Residue replacements in a minibinder for a DUF600 family protein

The target is a DUF600 family protein from Enterobacterales.

Target sequence: MSLDDKIYAEIGQLLFNAAPDDAKKIIMDAQLSLDGNCCQFKYNYINDSNDKHWFLPEDGLTDHKLRELLVSLRQFFVENIHSEQPPHWSGCIVTVDVEKMKLNVDFKYED

Starting minibinder: MKAKKVSEEELKKLIEEKEYEVSEEEKKDLDELPLGVDIYLVEKEDYIDVIVQITNPETKERIVYNLPKKN

All structures and binding outcomes here are computed predictions, not measured results.

Round 1. The starting design, the first reference, receives K44Y+T55F+V64D. Binder K44 and T55 only graze target E68 and L56, respectively, while binder V64 pairs its backbone with target C39 and lies against F41, D63, H64 and R67. The rank is essentially unchanged, and the replacements are dropped. D64 keeps the backbone pairing and trades contact with target F41 for a salt bridge to R67, while F55 meets target W54 and L56. Gains and losses may cancel.

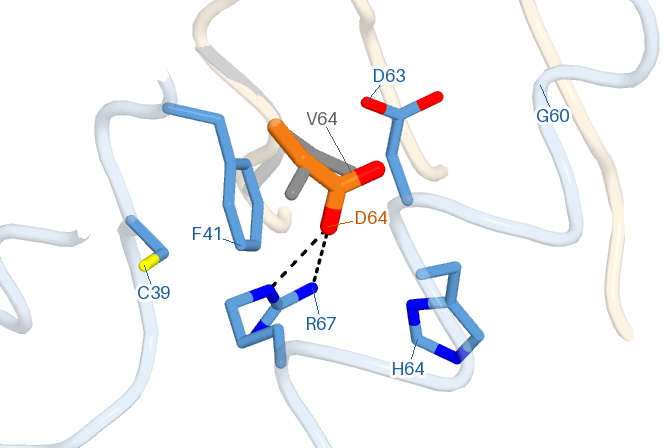
V64D, with the old side chain gray, the new one orange, and target residues including F41, D63 and R67 blue. Here and below, any dashes link polar atoms that lie close in one sampled model; the text follows the consensus of the predictions, so the two can differ.

Round 2. K60V replaces a lysine in the binder's third strand that rests against target W54. It is predicted to improve binding and enters the reference. The valine touches both W54 and L56, a nonpolar patch that probably suits a compact hydrocarbon better than a flexible, charged side chain. Elsewhere, binder Y47 and D49 gain contact with target H64, while binder A3 and Y40 lose touch with target L61.

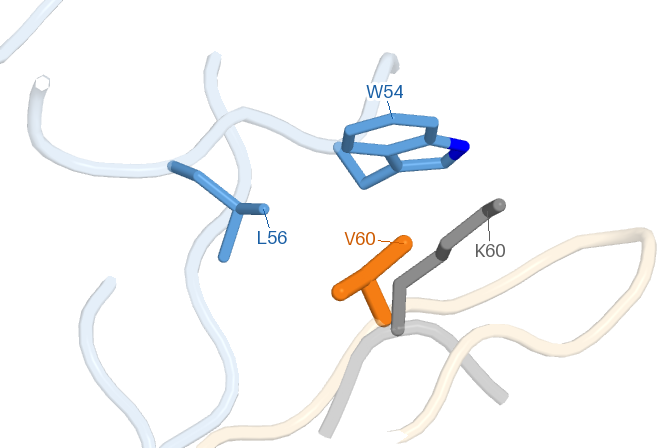
K60V beside target W54 and L56.

Round 3. Farther along that strand, N66H replaces an asparagine that pairs its backbone with target N37 and touches R67. The variant ranks higher and becomes the reference. Histidine preserves these contacts and adds a hydrogen bond to target R67, a plausible source of the gain.

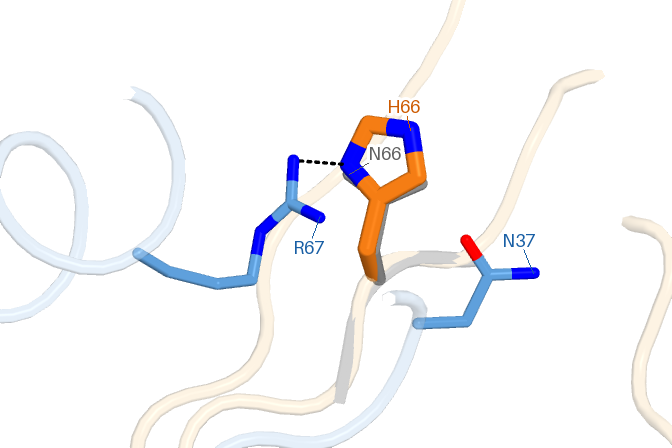
N66H with target N37 and R67.

Round 4. D49I+R62P+I63V alters the second and third strands. Binder D49 makes polar contacts with target H64 and R67, and binder I63 touches target Q40. Binder R62 pairs its backbone with target F41, lies along Y43 and L56, hydrogen-bonds to the P57 backbone and forms a salt bridge with D63. The calculation disfavors the set, which is discarded. The binder sits differently, with I49 against target G60 and D63, P62 against W54 and L56, and V63 against K42. Proline lacks the amide hydrogen used in strand pairing, which may explain the lost bond to F41, although its effect is not isolated.

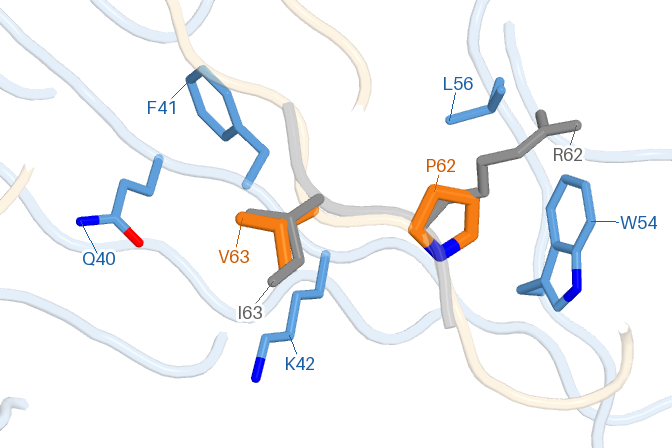
R62P+I63V near target Q40, F41, K42, W54 and L56, with the old binder laid onto the new pose.

Round 5. Y47H replaces a second-strand tyrosine that leans on target H64 and hydrogen-bonds to E68. This is predicted to impair binding, so tyrosine stays. Histidine still touches H64 but loses the bond to E68, probably because it cannot match the reach of the tyrosine hydroxyl.

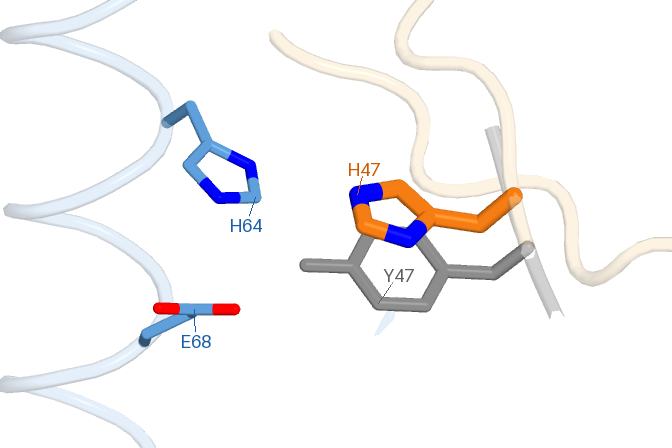
Y47H next to target H64 and E68.

Round 6. In V37S+T59I+R62A, binder V37 in a loop and T59 in the third strand have no lasting contact with the target, whereas R62 engages target F41, Y43, L56, P57 and D63. The combination is favored by the calculation, and all three replacements are carried forward. S37 and I59 remain off the interface. Alanine retains the backbone pairing with F41 and contact with D63, but no salt bridge. Binder Q53 now hydrogen-bonds to target D63 and the P57 backbone, and binder I51 reaches target H64. The small side chain may let these neighbors settle in, though this round alone cannot assign credit.

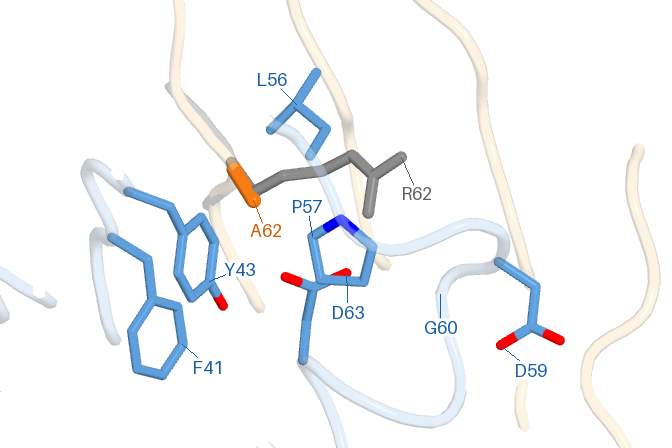
R62A among target residues including F41, Y43, L56, P57 and D63.

Round 7. I51Q puts an amide in place of a second-strand isoleucine nestled against target G60, D63 and H64. The design ranks lower and is set aside. Of these partners, glutamine keeps only H64, and binder V64 loses contact with target F41. A branched, nonpolar side chain seems to fit the start of this target helix better.

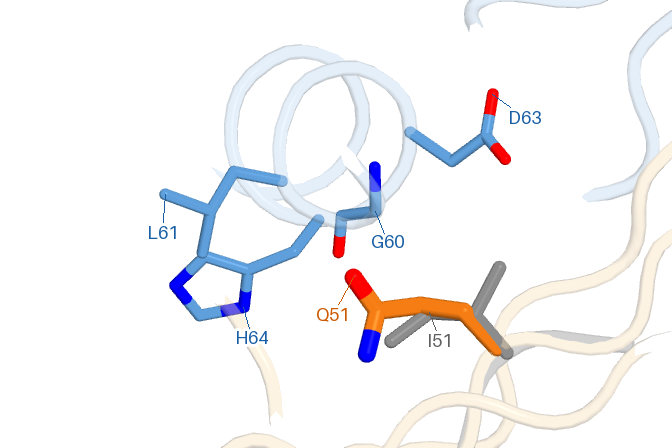
I51Q facing target G60, L61, D63 and H64.

Round 8. E32N removes the charge from a binder loop residue with no persistent target contact. The replacement is predicted to be harmless, but brings no gain and is not kept. Asparagine likewise finds no partner on the target, which probably explains the indifference.

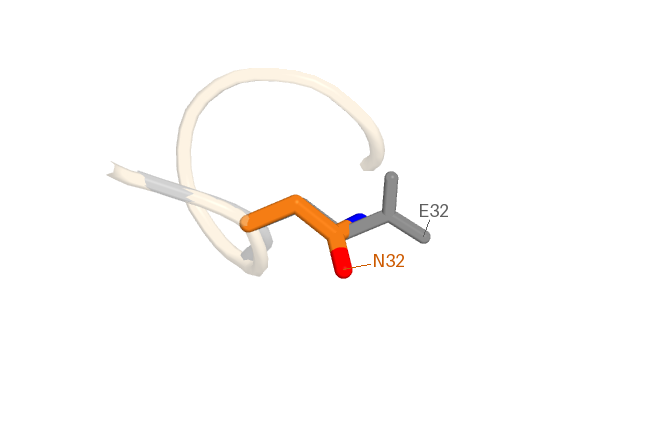
E32N, with no target residue near enough to draw.

Round 9. Binder D46, another loop residue off the interface, loses its side chain in D46G. The rank hardly moves, and the reference stands. Glycine makes no stable target contact either, and the loop appears to tolerate its flexibility.

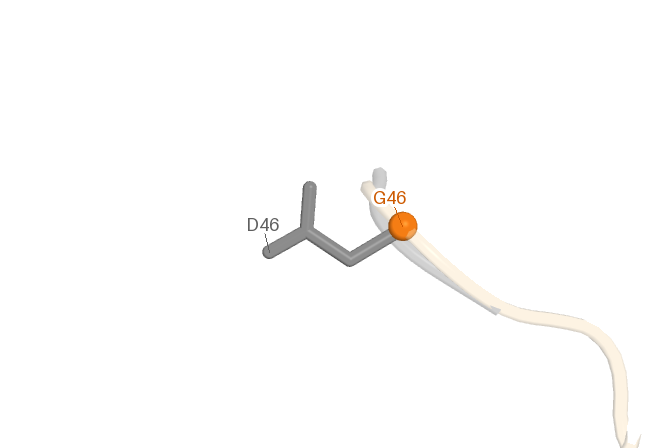
D46G, with no target residue within drawing distance.

Round 10. H66S shrinks the binder histidine that pairs with target N37 and hydrogen-bonds to R67. The calculation shows no clear preference, so H66 is retained. Serine reproduces both interactions, suggesting that the bond to R67 matters more than the ring. Binder K44 also gains a salt bridge to target E68, which could mask a small loss.

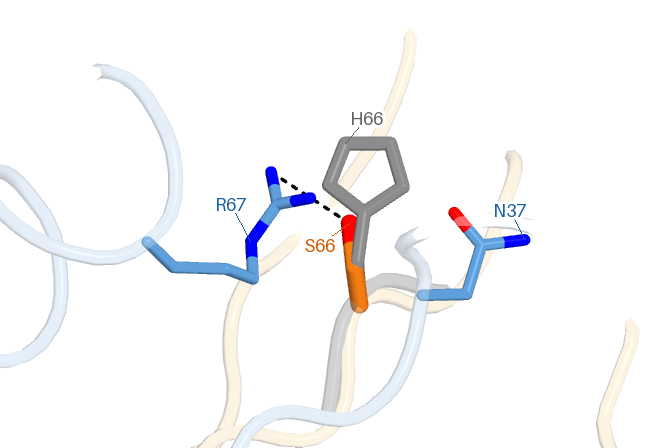
H66S alongside target N37 and R67.

Round 11. A3S+N56T changes a binder loop alanine that touches target G60 and L61, together with a second-strand asparagine outside the interface. The pair is predicted to be helpful and joins the reference. Serine stays against target L61 and hydrogen-bonds to the D59 backbone, while T56 has no regular partner. Binder E61 also gains contact with target K42. The serine bond is a plausible cause, but neither replacement is tested alone.

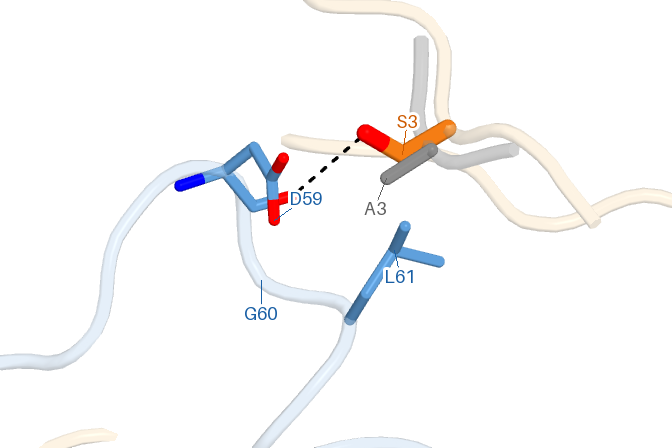
A3S near target D59, G60 and L61.

Round 12. A62R+H66N restores two starting residues. In the reference, binder A62 contacts target F41 and D63, and binder H66 contacts target N37 and R67. The reversion ranks lower and is not adopted. Arginine recovers its salt bridge to D63, but asparagine lacks the hydrogen bond to R67. Binder S3, I51 and Q53 also lose their respective contacts with target L61, H64 and P57. Either replacement could contribute to the decline.

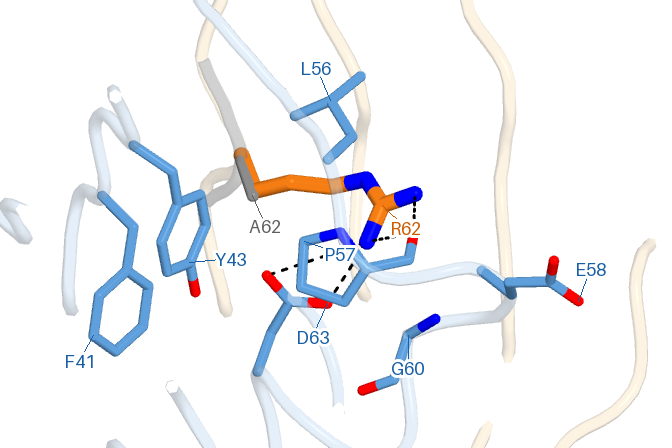
A62R with target residues including F41, Y43, P57 and D63.

Round 13. I63T replaces a third-strand isoleucine that only brushes target C38, C39 and Q40. Predicted binding is about the same, and isoleucine remains. Threonine has equally marginal contact with these residues, so this side chain probably contributes little.

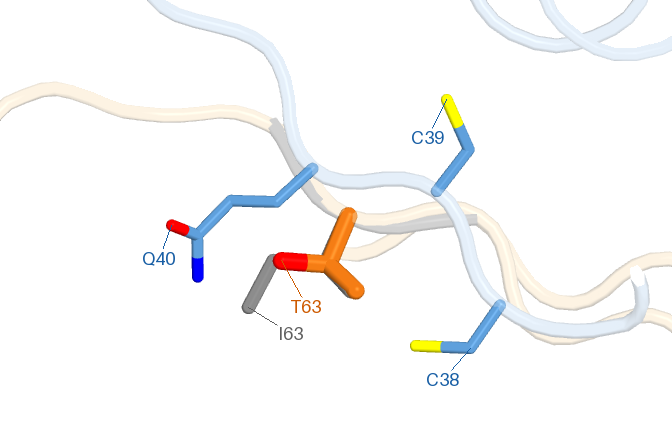
I63T beside target C38, C39 and Q40.

Round 14. K44E+A62R+I63E changes the charge at three binder positions. K44 skims target H64, A62 contacts target F41 and D63, and I63 lies loosely along target C38 to Q40. The set is strongly disfavored by the calculation and is dropped. E44 remains peripheral, E63 meets target Q40, and R62 again forms its salt bridge. Meanwhile binder S3 loses its hold on target D59 and L61, and binder I51 parts from target H64. The new glutamates may add a penalty near an acidic target, but the contacts do not establish why the fall is so large.

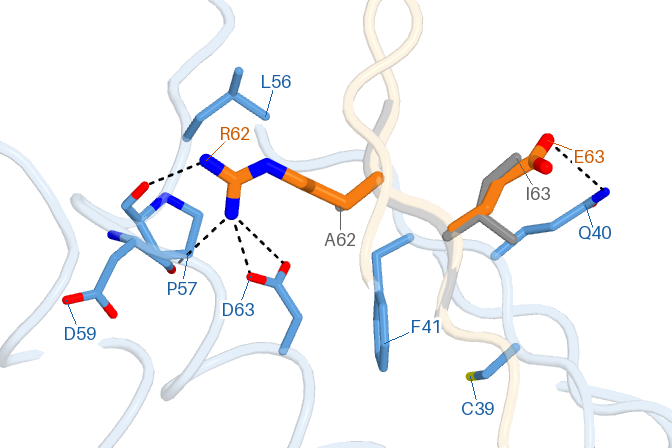
A62R+I63E with target residues including Q40, F41, D59 and D63.

Round 15. A62R alone replaces the binder alanine that pairs with target F41 and touches D63. It is predicted to be harmful, and alanine stays. Arginine regains target Y43, L56, P57 and the D63 salt bridge, yet binder S3 loses contact with target L61, and binder D49 and I51 no longer rest against target H64. The S3 and I51 losses recur whenever arginine returns, suggesting that its bulk secures local contacts at the expense of the fit along the target helix.

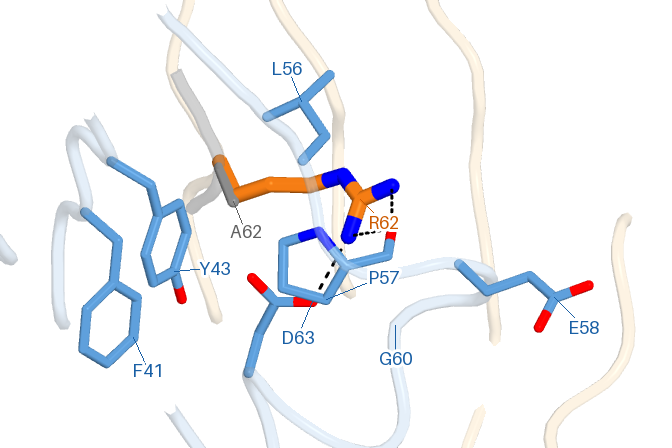
A62R amid target residues including F41, Y43, L56 and D63.

Round 16. V42S replaces a valine in the binder's first strand that lies against target H64. The variant ranks lower, leaving the reference unchanged. Serine still touches H64, so the contacts offer no clear explanation. It may simply present less nonpolar surface to the histidine ring.

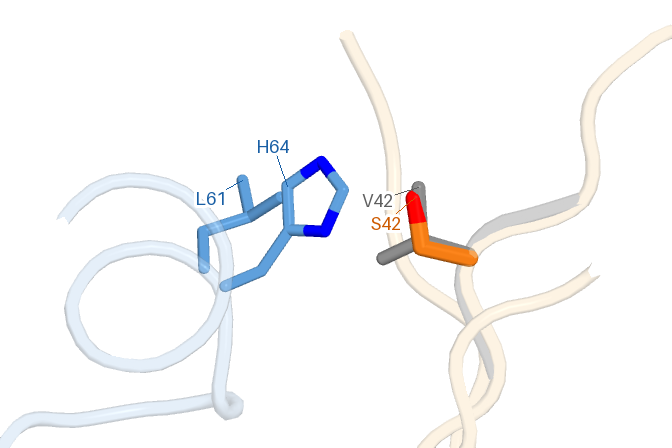
V42S near target L61 and H64.

The best design is the reference established in round 11. It carries A3S+V37S+N56T+T59I+K60V+R62A+N66H, ranks far higher than the start and has a confidently predicted interface.

Final sequence: MKSKKVSEEELKKLIEEKEYEVSEEEKKDLDELPLGSDIYLVEKEDYIDVIVQITTPEIVEAIVYHLPKKN

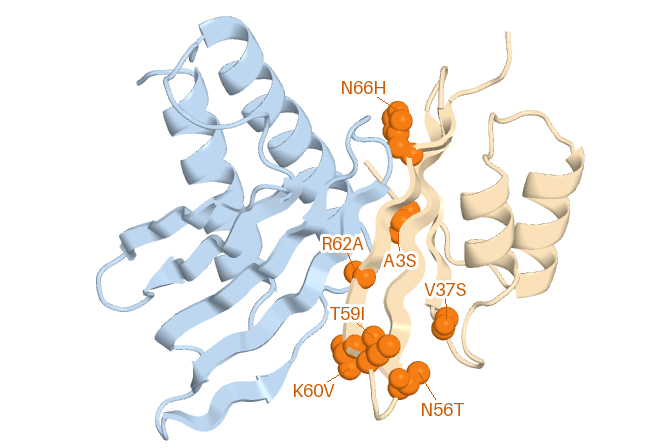
The final complex, with the target pale blue, the binder pale orange and the side chains that differ from the start as orange spheres.

Against this target, the predictions favor a binder strand whose backbone at positions 62, 64 and 66 pairs with target F41, C39 and N37. Along that strand they prefer valine to lysine at 60, facing target W54 and L56, and a hydrogen-bonding partner for target R67 at 66, where histidine and serine both serve. At 62 they prefer a small alanine, with binder Q53 supplying the polar contacts to target P57 and D63.

Over the target helix, the calculation favors nonpolar side chains at binder 42 and 51 against target H64, and a tyrosine at 47 that reaches target E68. Serine at binder 3 may help by bonding to the target D59 backbone, while binder positions 32 and 46 tolerate the replacements tried. The predictions argue against arginine at 62, despite its salt bridge, and against the polar replacements at 42 and 51. Less certainly, since they appear only in combinations, proline at 62 and glutamates at 44 and 63 are also disfavored.